# Minibinder variants against 7,8-dihydroneopterin aldolase

The target was 7,8-dihydroneopterin aldolase from unclassified Betaproteobacteria.

Target sequence: MDTIFIRQLRLLAWIGLYRHEKVTPQTIEIDLEIALAGDAVFKTGKVGDTIDYGVVVEHISALLTKERFGLVENLAERIANLILEDFKSPRVKVSVAKLGALREAQRVGVTVERTRE

Starting binder sequence: GLNPEEVLREAERRIDENPERGRIRIPEEKGDLFILVQRNFIQLVLWNEEGELEALGVKYSKEAALERIREVFSQ

This is the structural model for those sequences.
Amino acid sequence: MDTIFIRQLRLLAWIGLYRHEKVTPQTIEIDLEIALAGDAVFKTGKVGDTIDYGVVVEHISALLTKERFGLVENLAERIANLILEDFKSPRVKVSVAKLGALREAQRVGVTVERTRE
Amino acid sequence: GLNPEEVLREAERRIDENPERGRIRIPEEKGDLFILVQRNFIQLVLWNEEGELEALGVKYSKEAALERIREVFSQ
């Protein structure tokens, strides 16, 4: 199954369970692998036959301001469902990471994979 | 916080200081303007006076980001 990928996408998010996290944004890092519904774009080269990754970023940015999340797991699942529904993708793999959660690690997060039912 | 013209000047100054990577908060009269600067784009978010987040958009140039800020704060 062919995929479009976005790696190391950094966006502001209000995420966390502490009060200060609800009022101060963090930069999070998102990795996406988004399955294409078909292979037409590889023959036609038409933008309409693939997924517009600029629009993907806009939809995720809007989600991050429309909802607040306690855990990266919740955000990762919401991003996955957004991709499946809004972009009609049959399968998506989403990683969401906090960049400062552990002193010893550059990234701490979750990876989920979801399929359209 | 800052009036509309001051917000625009401060935003431009802060973006110019770190044009490829930055996280900026500008307190202003109607809330806080948050700007995330990346190499290829700028994300703008307003925390408005009602305590709500407004996505002002993802812009692909400094000029587009500043124009969006001007649109929001010139009203």
């Amino acid at each position: 199954m062919d995929t479009i990928f976005i790696r190391q996408l950094r966006l502001l998010a209000w995420i966390g369970l502490y009060r200060h996290e609800k009022v101060t944004p963090q930069t999070i890092e998102i990795d996406l692998e988004i399955a294409l519904a078909g292979d037409a774009v590889f023959k036609t080269g038409k933008v309409g036959d693939t997924i517009d990754y600029g629009v993907v970023v806009e939809h995720i940015s809007a989600l991050l301001t429309k909802e607040r999340f306690g855990l990266v797991e919740n955000l990762a699942e919401r991003i996955a469902n957004l991709i499946l529904e809004d972009f009609k993708s049959p399968r998506v793999k989403v990683s969401v990471a906090k960049l400062g959660a552990l002193r010893e690690a550059q990234r701490v997060g979750v990876t989920v994979e979801r399929t359209r039912e | 916080g800052l009036n509309p013209e001051e917000v625009l000047r401060e935003a431009e100054r802060r973006i110019d200081e770190n044009p490829e990577r930055g996280r900026i908060r500008i307190p202003e009269e109607k809330g806080d303007l948050f700007i995330l600067v990346q190499r290829n784009f700028i994300q703008l978010v307003l925390w408005n006076e009602e305590g709500e987040l407004e996505a002002l958009g993802v812009k692909y140039s400094k000029e587009a980001a500043l124009e969006r800020i001007r649109e929001v704060f010139s009203q």

All structures and binding outcomes were predicted by computer, and none was measured.

## p.Gln38Asn

Binder Gln38, on the second strand, only grazed target Arg10. Introduced into this binder, p.Gln38Asn was a predicted setback for binding. The candidate could not be placed reliably on the target, leaving the cost of the shorter amide unexplained. The starting sequence remained the working design.

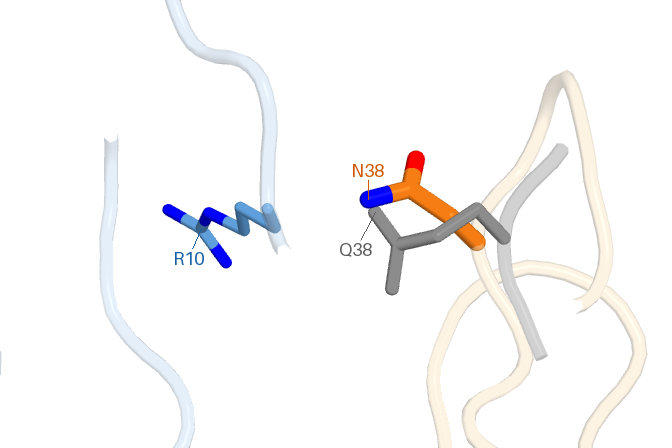
Close-up of p.Gln38Asn and target Arg10, with the old side chain in gray, the new one in orange and the target in blue. Throughout, dashed lines are the polar contacts of just the one model drawn; the text goes by what most predictions agree on, which may be fewer bonds.

## p.Arg23Gln

Binder Arg23, on the first strand, lay against target Leu12. Our calculations indicated that p.Arg23Gln was roughly neutral toward complex formation. Glutamine kept that contact and hydrogen-bonded to target Thr27 and the Pro25 backbone. These bonds may only have repaid the cost of displacing water, and the replacement was not retained.

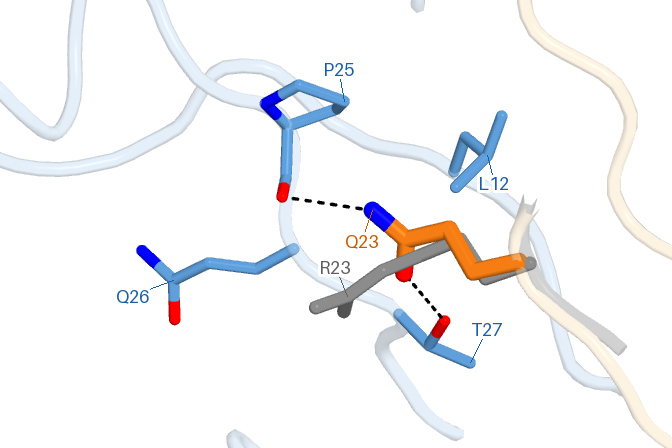
The p.Arg23Gln replacement with target Leu12, Pro25, Gln26 and Thr27.

## p.Ala55Asn

Binder Ala55, on the fourth strand, touched Thr65 in a target helix. The p.Ala55Asn mutation boosted predicted affinity. Asparagine reached target Ala62 as well as Thr65, while binder Leu36 and Gln38 gained contacts with target Thr27 and Arg10, respectively. The broader packing probably outweighed a lost hydrogen bond between binder Gln43 and target Ser61. This candidate became the working design.

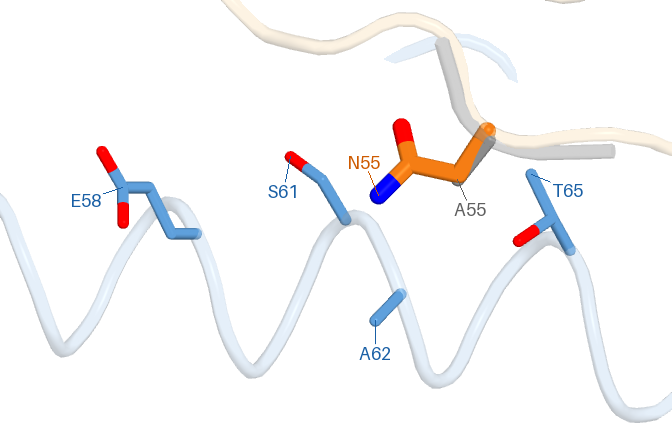
The p.Ala55Asn replacement with target Glu58, Ser61, Ala62 and Thr65.

## p.Leu53Pro

Binder Leu53, also on the fourth strand, contacted target Trp14, Thr65 and Arg68. The p.Leu53Pro variant kept about the same predicted affinity. Proline touched only the first two, but target Arg68 gained a hydrogen bond to the binder's Gly51 backbone and a salt bridge with its Glu52. These may have offset the reduced packing. The working design was unchanged.

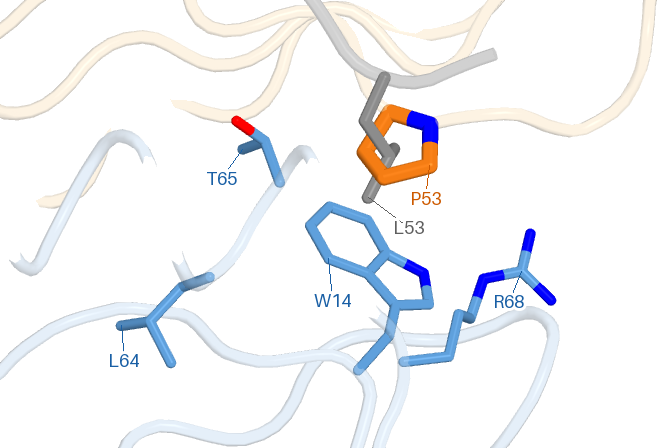
The p.Leu53Pro replacement with target Trp14, Leu64, Thr65 and Arg68.

## p.Ile35His

Binder Ile35, on the second strand, had only marginal contact with target Leu12. In this binder, p.Ile35His was a large setback for modelled binding, and no dependable complex emerged. Because side chains alternate between the faces of a strand, isoleucine may have supported the binder's own core, where a polar ring would fit poorly. Isoleucine was kept.

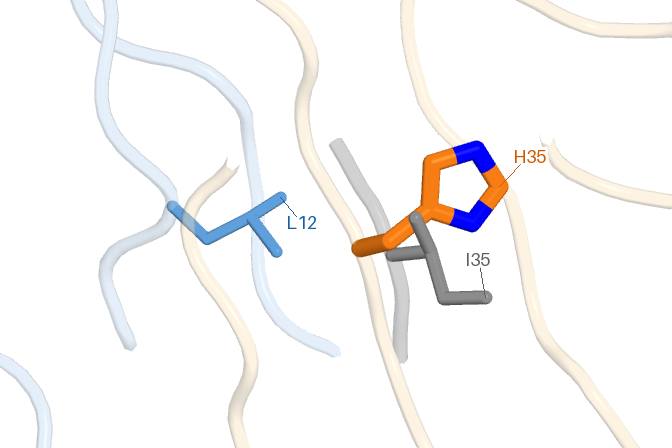
The p.Ile35His replacement with target Leu12.

## p.Leu53Lys

Lysine replaced binder Leu53, which rested against target Trp14, Thr65 and Arg68. The calculations indicated that p.Leu53Lys disfavored complex formation. Lysine touched Trp14 and Thr65 and hydrogen-bonded to the latter's backbone, but left Arg68, and binder Val45 lost contact with target Thr65. A positive charge near the arginine was plausibly unfavorable. The candidate was set aside.

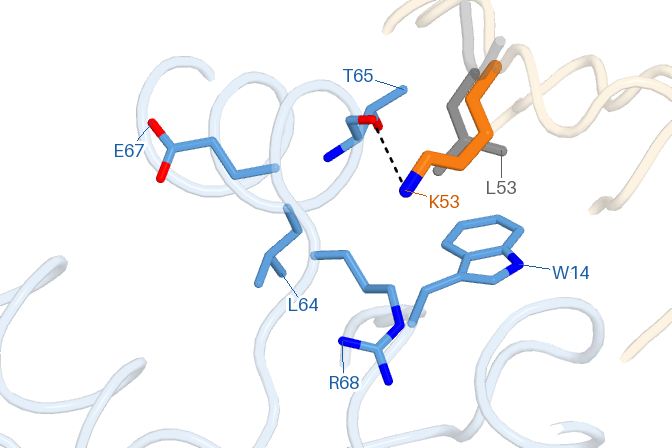
The p.Leu53Lys replacement with target Trp14, Thr65, Glu67 and Arg68.

## p.Gln43Val

Binder Gln43, on the third strand, touched target Leu11 and Leu12 and hydrogen-bonded to the Leu12 backbone. The p.Gln43Val mutation severely compromised predicted affinity, and the bound arrangement became uncertain. Valine's short, nonpolar side chain could not supply that hydrogen bond, which probably helped anchor the binder to the target strand. Glutamine stayed.

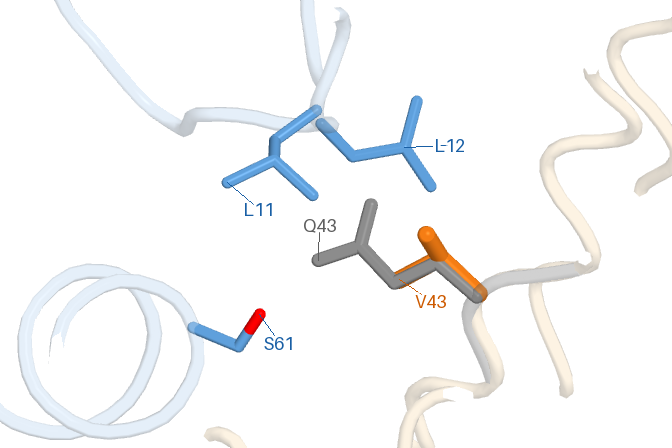
The p.Gln43Val variant laid onto the earlier design's pose, with target Leu11, Leu12 and Ser61.

## p.Trp47Leu

Binder Trp47, on the third strand, contacted target Trp14 and Val23. The p.Trp47Leu variant gained predicted affinity. Leucine retained only the Val23 contact, while the binder's Gly51 backbone formed a hydrogen bond with target Arg68. Removing the bulky ring may have let the neighboring chain settle more favorably. The replacement joined Asn55 in the working design.

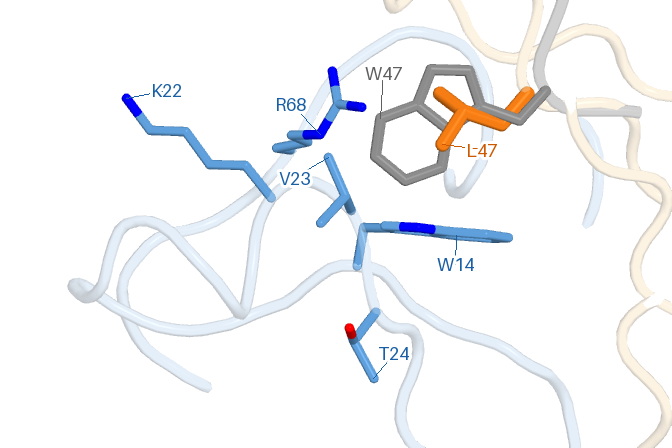
The p.Trp47Leu replacement with target Trp14, Val23 and Arg68.

## p.Leu53Ile

In the updated working design, binder Leu53 touched target Trp14 and Thr65. Introduced here, p.Leu53Ile was a setback for predicted binding. Isoleucine kept both contacts and added target Arg68, so the contacts did not explain the decline. Branching nearer the backbone may have made a less comfortable fit. Leucine was retained.

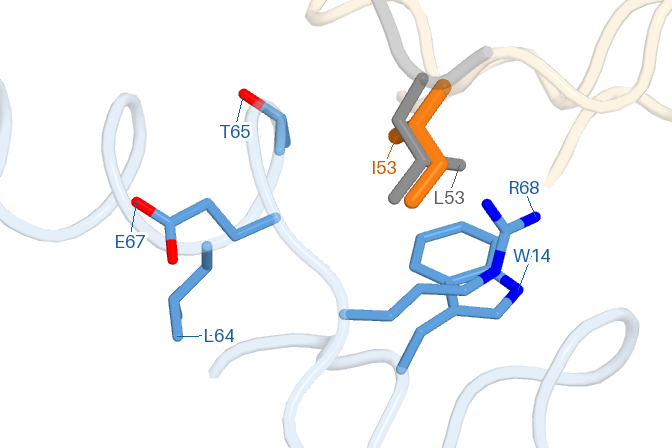
The p.Leu53Ile replacement with target Trp14, Leu64, Thr65 and Arg68.

## p.Leu36Lys

Binder Leu36, on the second strand, lay against target Leu11, Leu12 and Thr27. Our calculations indicated that p.Leu36Lys was about neutral toward complex formation. Lysine kept only Leu12, but binder Arg23 and Phe34 gained contacts with target Pro25 and Leu12, respectively, and binder Gln38 hydrogen-bonded to the target's Gln8 backbone. Gains and losses apparently balanced, and lysine was not adopted.

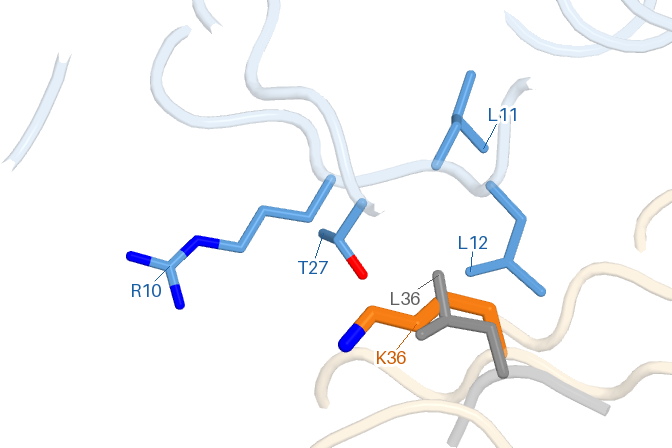
The p.Leu36Lys replacement with target Arg10, Leu11, Leu12 and Thr27.

## p.Gln43Ile

Isoleucine replaced binder Gln43, which contacted target Leu11 and Leu12 and bonded to the latter's backbone. The p.Gln43Ile mutation greatly compromised computed affinity. Isoleucine touched only Leu11 and the binder shifted, with its Arg23, Phe34 and Phe41 losing target Leu12, Trp14 and Leu11, respectively, although other contacts formed. As with valine, losing the hydrogen bond probably disturbed the binder's alignment. The candidate was dropped.

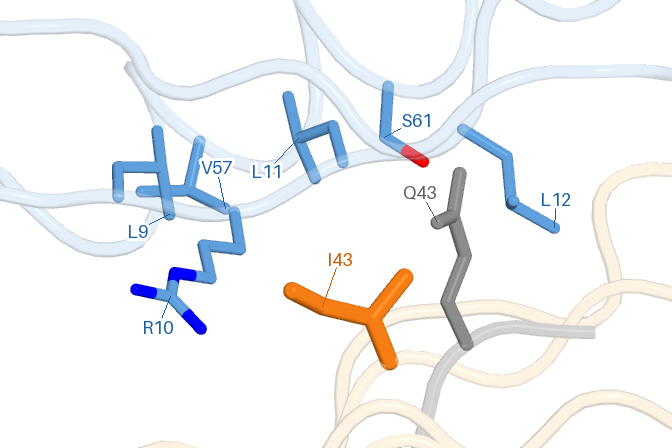
The p.Gln43Ile replacement with target Leu11, Leu12, Val57 and Ser61.

## p.Phe34Arg

Binder Phe34, on the second strand, rested against target loop residues Trp14 and Pro25. The p.Phe34Arg variant lost much predicted affinity and gave no trustworthy bound structure. A flexible, charged side chain was probably a poor substitute for a phenyl group against these two largely nonpolar rings. Phenylalanine was kept.

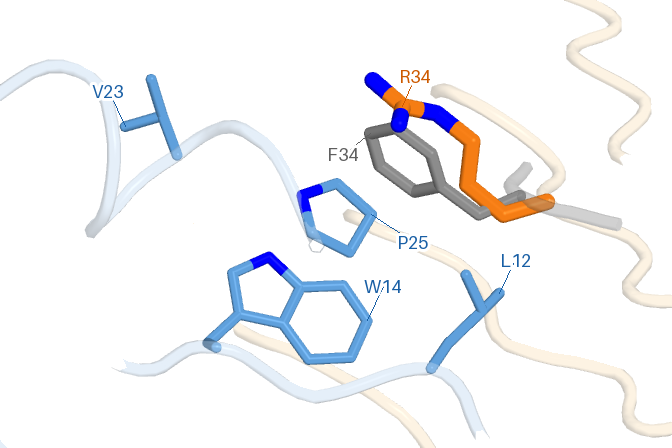
The p.Phe34Arg replacement with target Leu12, Trp14, Val23 and Pro25.

## p.Leu36Phe

Binder Leu36 still contacted target Leu11, Leu12 and Thr27. Introduced into the working design, p.Leu36Phe was an improvement for predicted binding. Phenylalanine preserved these contacts and extended to target Arg10, while binder Arg23 hydrogen-bonded to the target's Pro25 backbone. Although the position had tolerated lysine, a broad ring seemed to cover the target strands better. The replacement was carried forward.

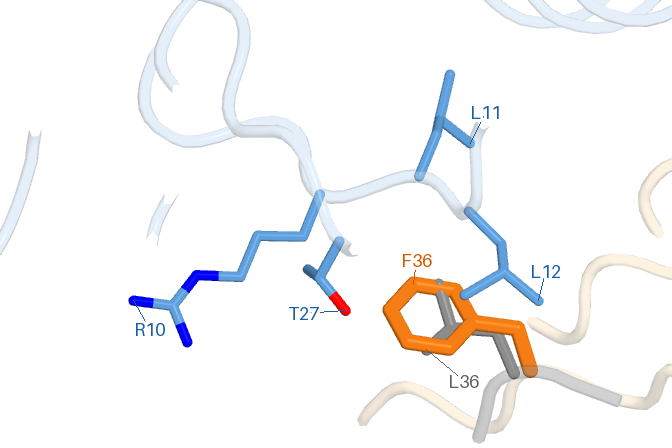
The p.Leu36Phe replacement with target Arg10, Leu11, Leu12 and Thr27.

## p.Gln38Trp/p.Phe41Leu/p.Asn55Ser

Binder Gln38 skimmed target Arg10, binder Phe41 on the third strand touched target Leu9 and Leu11, and binder Asn55 touched target Thr65. The calculations indicated that p.Gln38Trp/p.Phe41Leu/p.Asn55Ser favored complex formation.

Trp38 lay against target Arg10, Leu41 retained only target Leu11, and Ser55 kept target Thr65 while adding a hydrogen bond to it through its own backbone. Tryptophan often pairs well with arginine, but this candidate could not assign the gain to any one replacement. All three entered the working design.

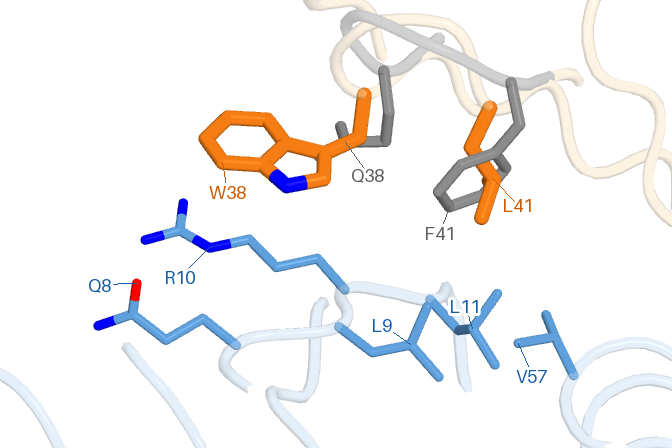
The p.Gln38Trp/p.Phe41Leu replacements with target Leu9, Arg10, Leu11 and Val57.

## p.Leu41Val

Binder Leu41 sat against target Leu11. The p.Leu41Val mutation sharply compromised predicted affinity. Valine scarcely reached Leu11, and a new hydrogen bond from binder Tyr60 to the target's Gly54 backbone did not compensate. The position appeared to need the nonpolar reach that leucine and phenylalanine had both provided. Leucine stayed.

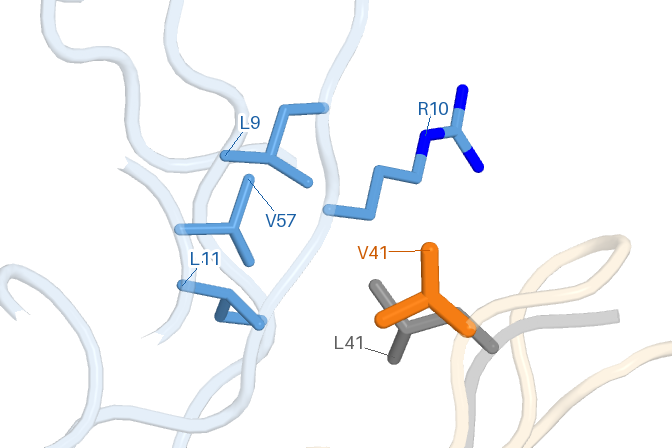
The p.Leu41Val replacement with target Leu9, Arg10, Leu11 and Val57.

## p.Ser55Asn

Binder Ser55 touched target Thr65 and bonded to it through the binder backbone. The p.Ser55Asn variant roughly kept its predicted affinity. Asparagine lacked that bond but contacted both target Ala62 and Thr65, apparently an even exchange. This suggested that the triple replacement owed its gain to position 38, position 41 or both. Serine remained in the working design.

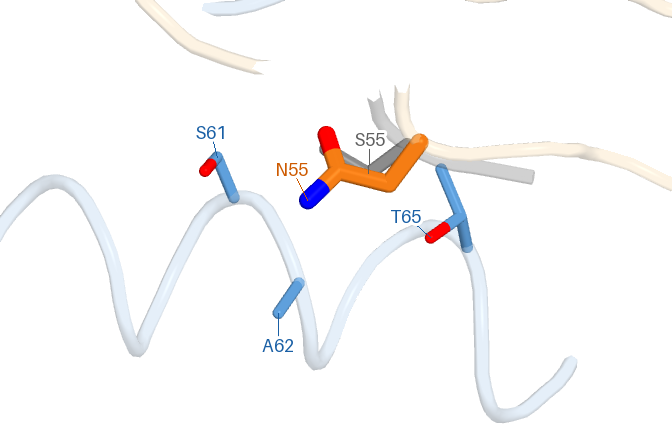
The p.Ser55Asn replacement with target Ser61, Ala62 and Thr65.

## p.Leu53Tyr

Binder Leu53 now contacted target Trp14, Thr65 and Arg68. In this binder, p.Leu53Tyr was a major setback for predicted binding. Tyrosine kept Trp14 and hydrogen-bonded to the target's Val23 backbone, but left Thr65 and Arg68. Binder Phe34 also lost target Trp14 and Pro25, and binder Val45 lost target Thr65. The larger ring probably disrupted the surrounding packing, and it was not retained.

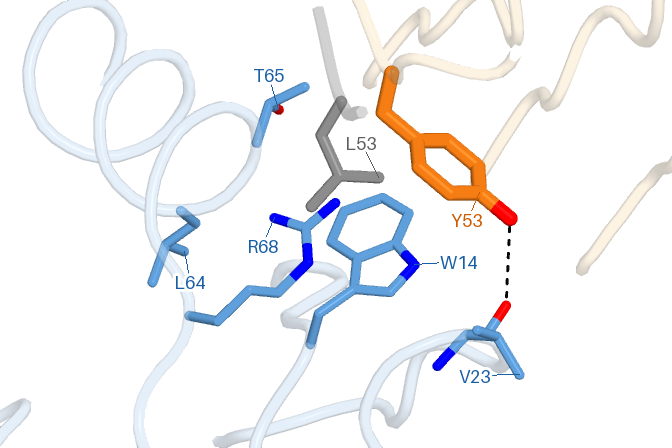
The p.Leu53Tyr replacement with target Trp14, Val23, Thr65 and Arg68.

## p.Leu53Gln

Glutamine replaced binder Leu53 beside target Trp14, Thr65 and Arg68. Our calculations indicated that p.Leu53Gln strongly disfavored complex formation. Glutamine retained Trp14 and Thr65 but not Arg68, a modest change for so large a decline. Partly burying an amide without a hydrogen bond to the target may have added to the cost. The working design was unchanged.

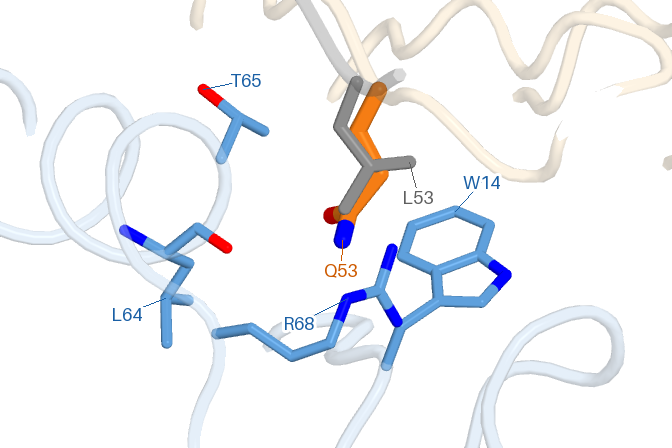
The p.Leu53Gln replacement with target Trp14, Leu64, Thr65 and Arg68.

## p.Leu36Phe/p.Gln38Trp/p.Phe41Leu/p.Trp47Leu/p.Ala55Ser

The best design overall carried these five replacements. It was predicted to bind far better than the starting binder, and its interface was modelled with confidence.

Final binder sequence: GLNPEEVLREAERRIDENPERGRIRIPEEKGDLFIFVWRNLIQLVLLNEEGELESLGVKYSKEAALERIREVFSQ

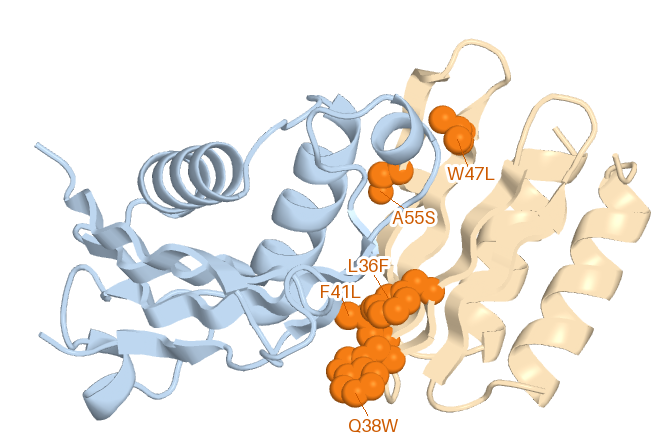
The whole final complex, with the target in pale blue, the binder in pale orange and side chains differing from the start as orange spheres.

The predictions favored a largely nonpolar binder sheet surrounding a polar anchor, Gln43, hydrogen-bonded to the target's Leu12 backbone. Along that target strand, they favored an aromatic ring at binder position 36 and a nonpolar side chain at 41 long enough to reach target Leu11. Binder Trp38 against target Arg10 was supported only in combination with Leu41.

Around target Trp14, Pro25 and Thr65, the preferred binder carried phenylalanine at 34 and leucine at 53, where only proline gave a comparable result. Binder Val45 also contacted this patch but was never varied. Leucine was preferred to tryptophan at binder position 47, facing target Val23, and a small polar residue, serine or asparagine, suited position 55.

The predictions argued against β-branched nonpolar residues at binder position 43, valine at 41, arginine at 34, and lysine, glutamine, tyrosine or isoleucine at 53. They also disfavored histidine at 35 and asparagine at 38, so slight contact with the target did not mean that a position could be changed freely.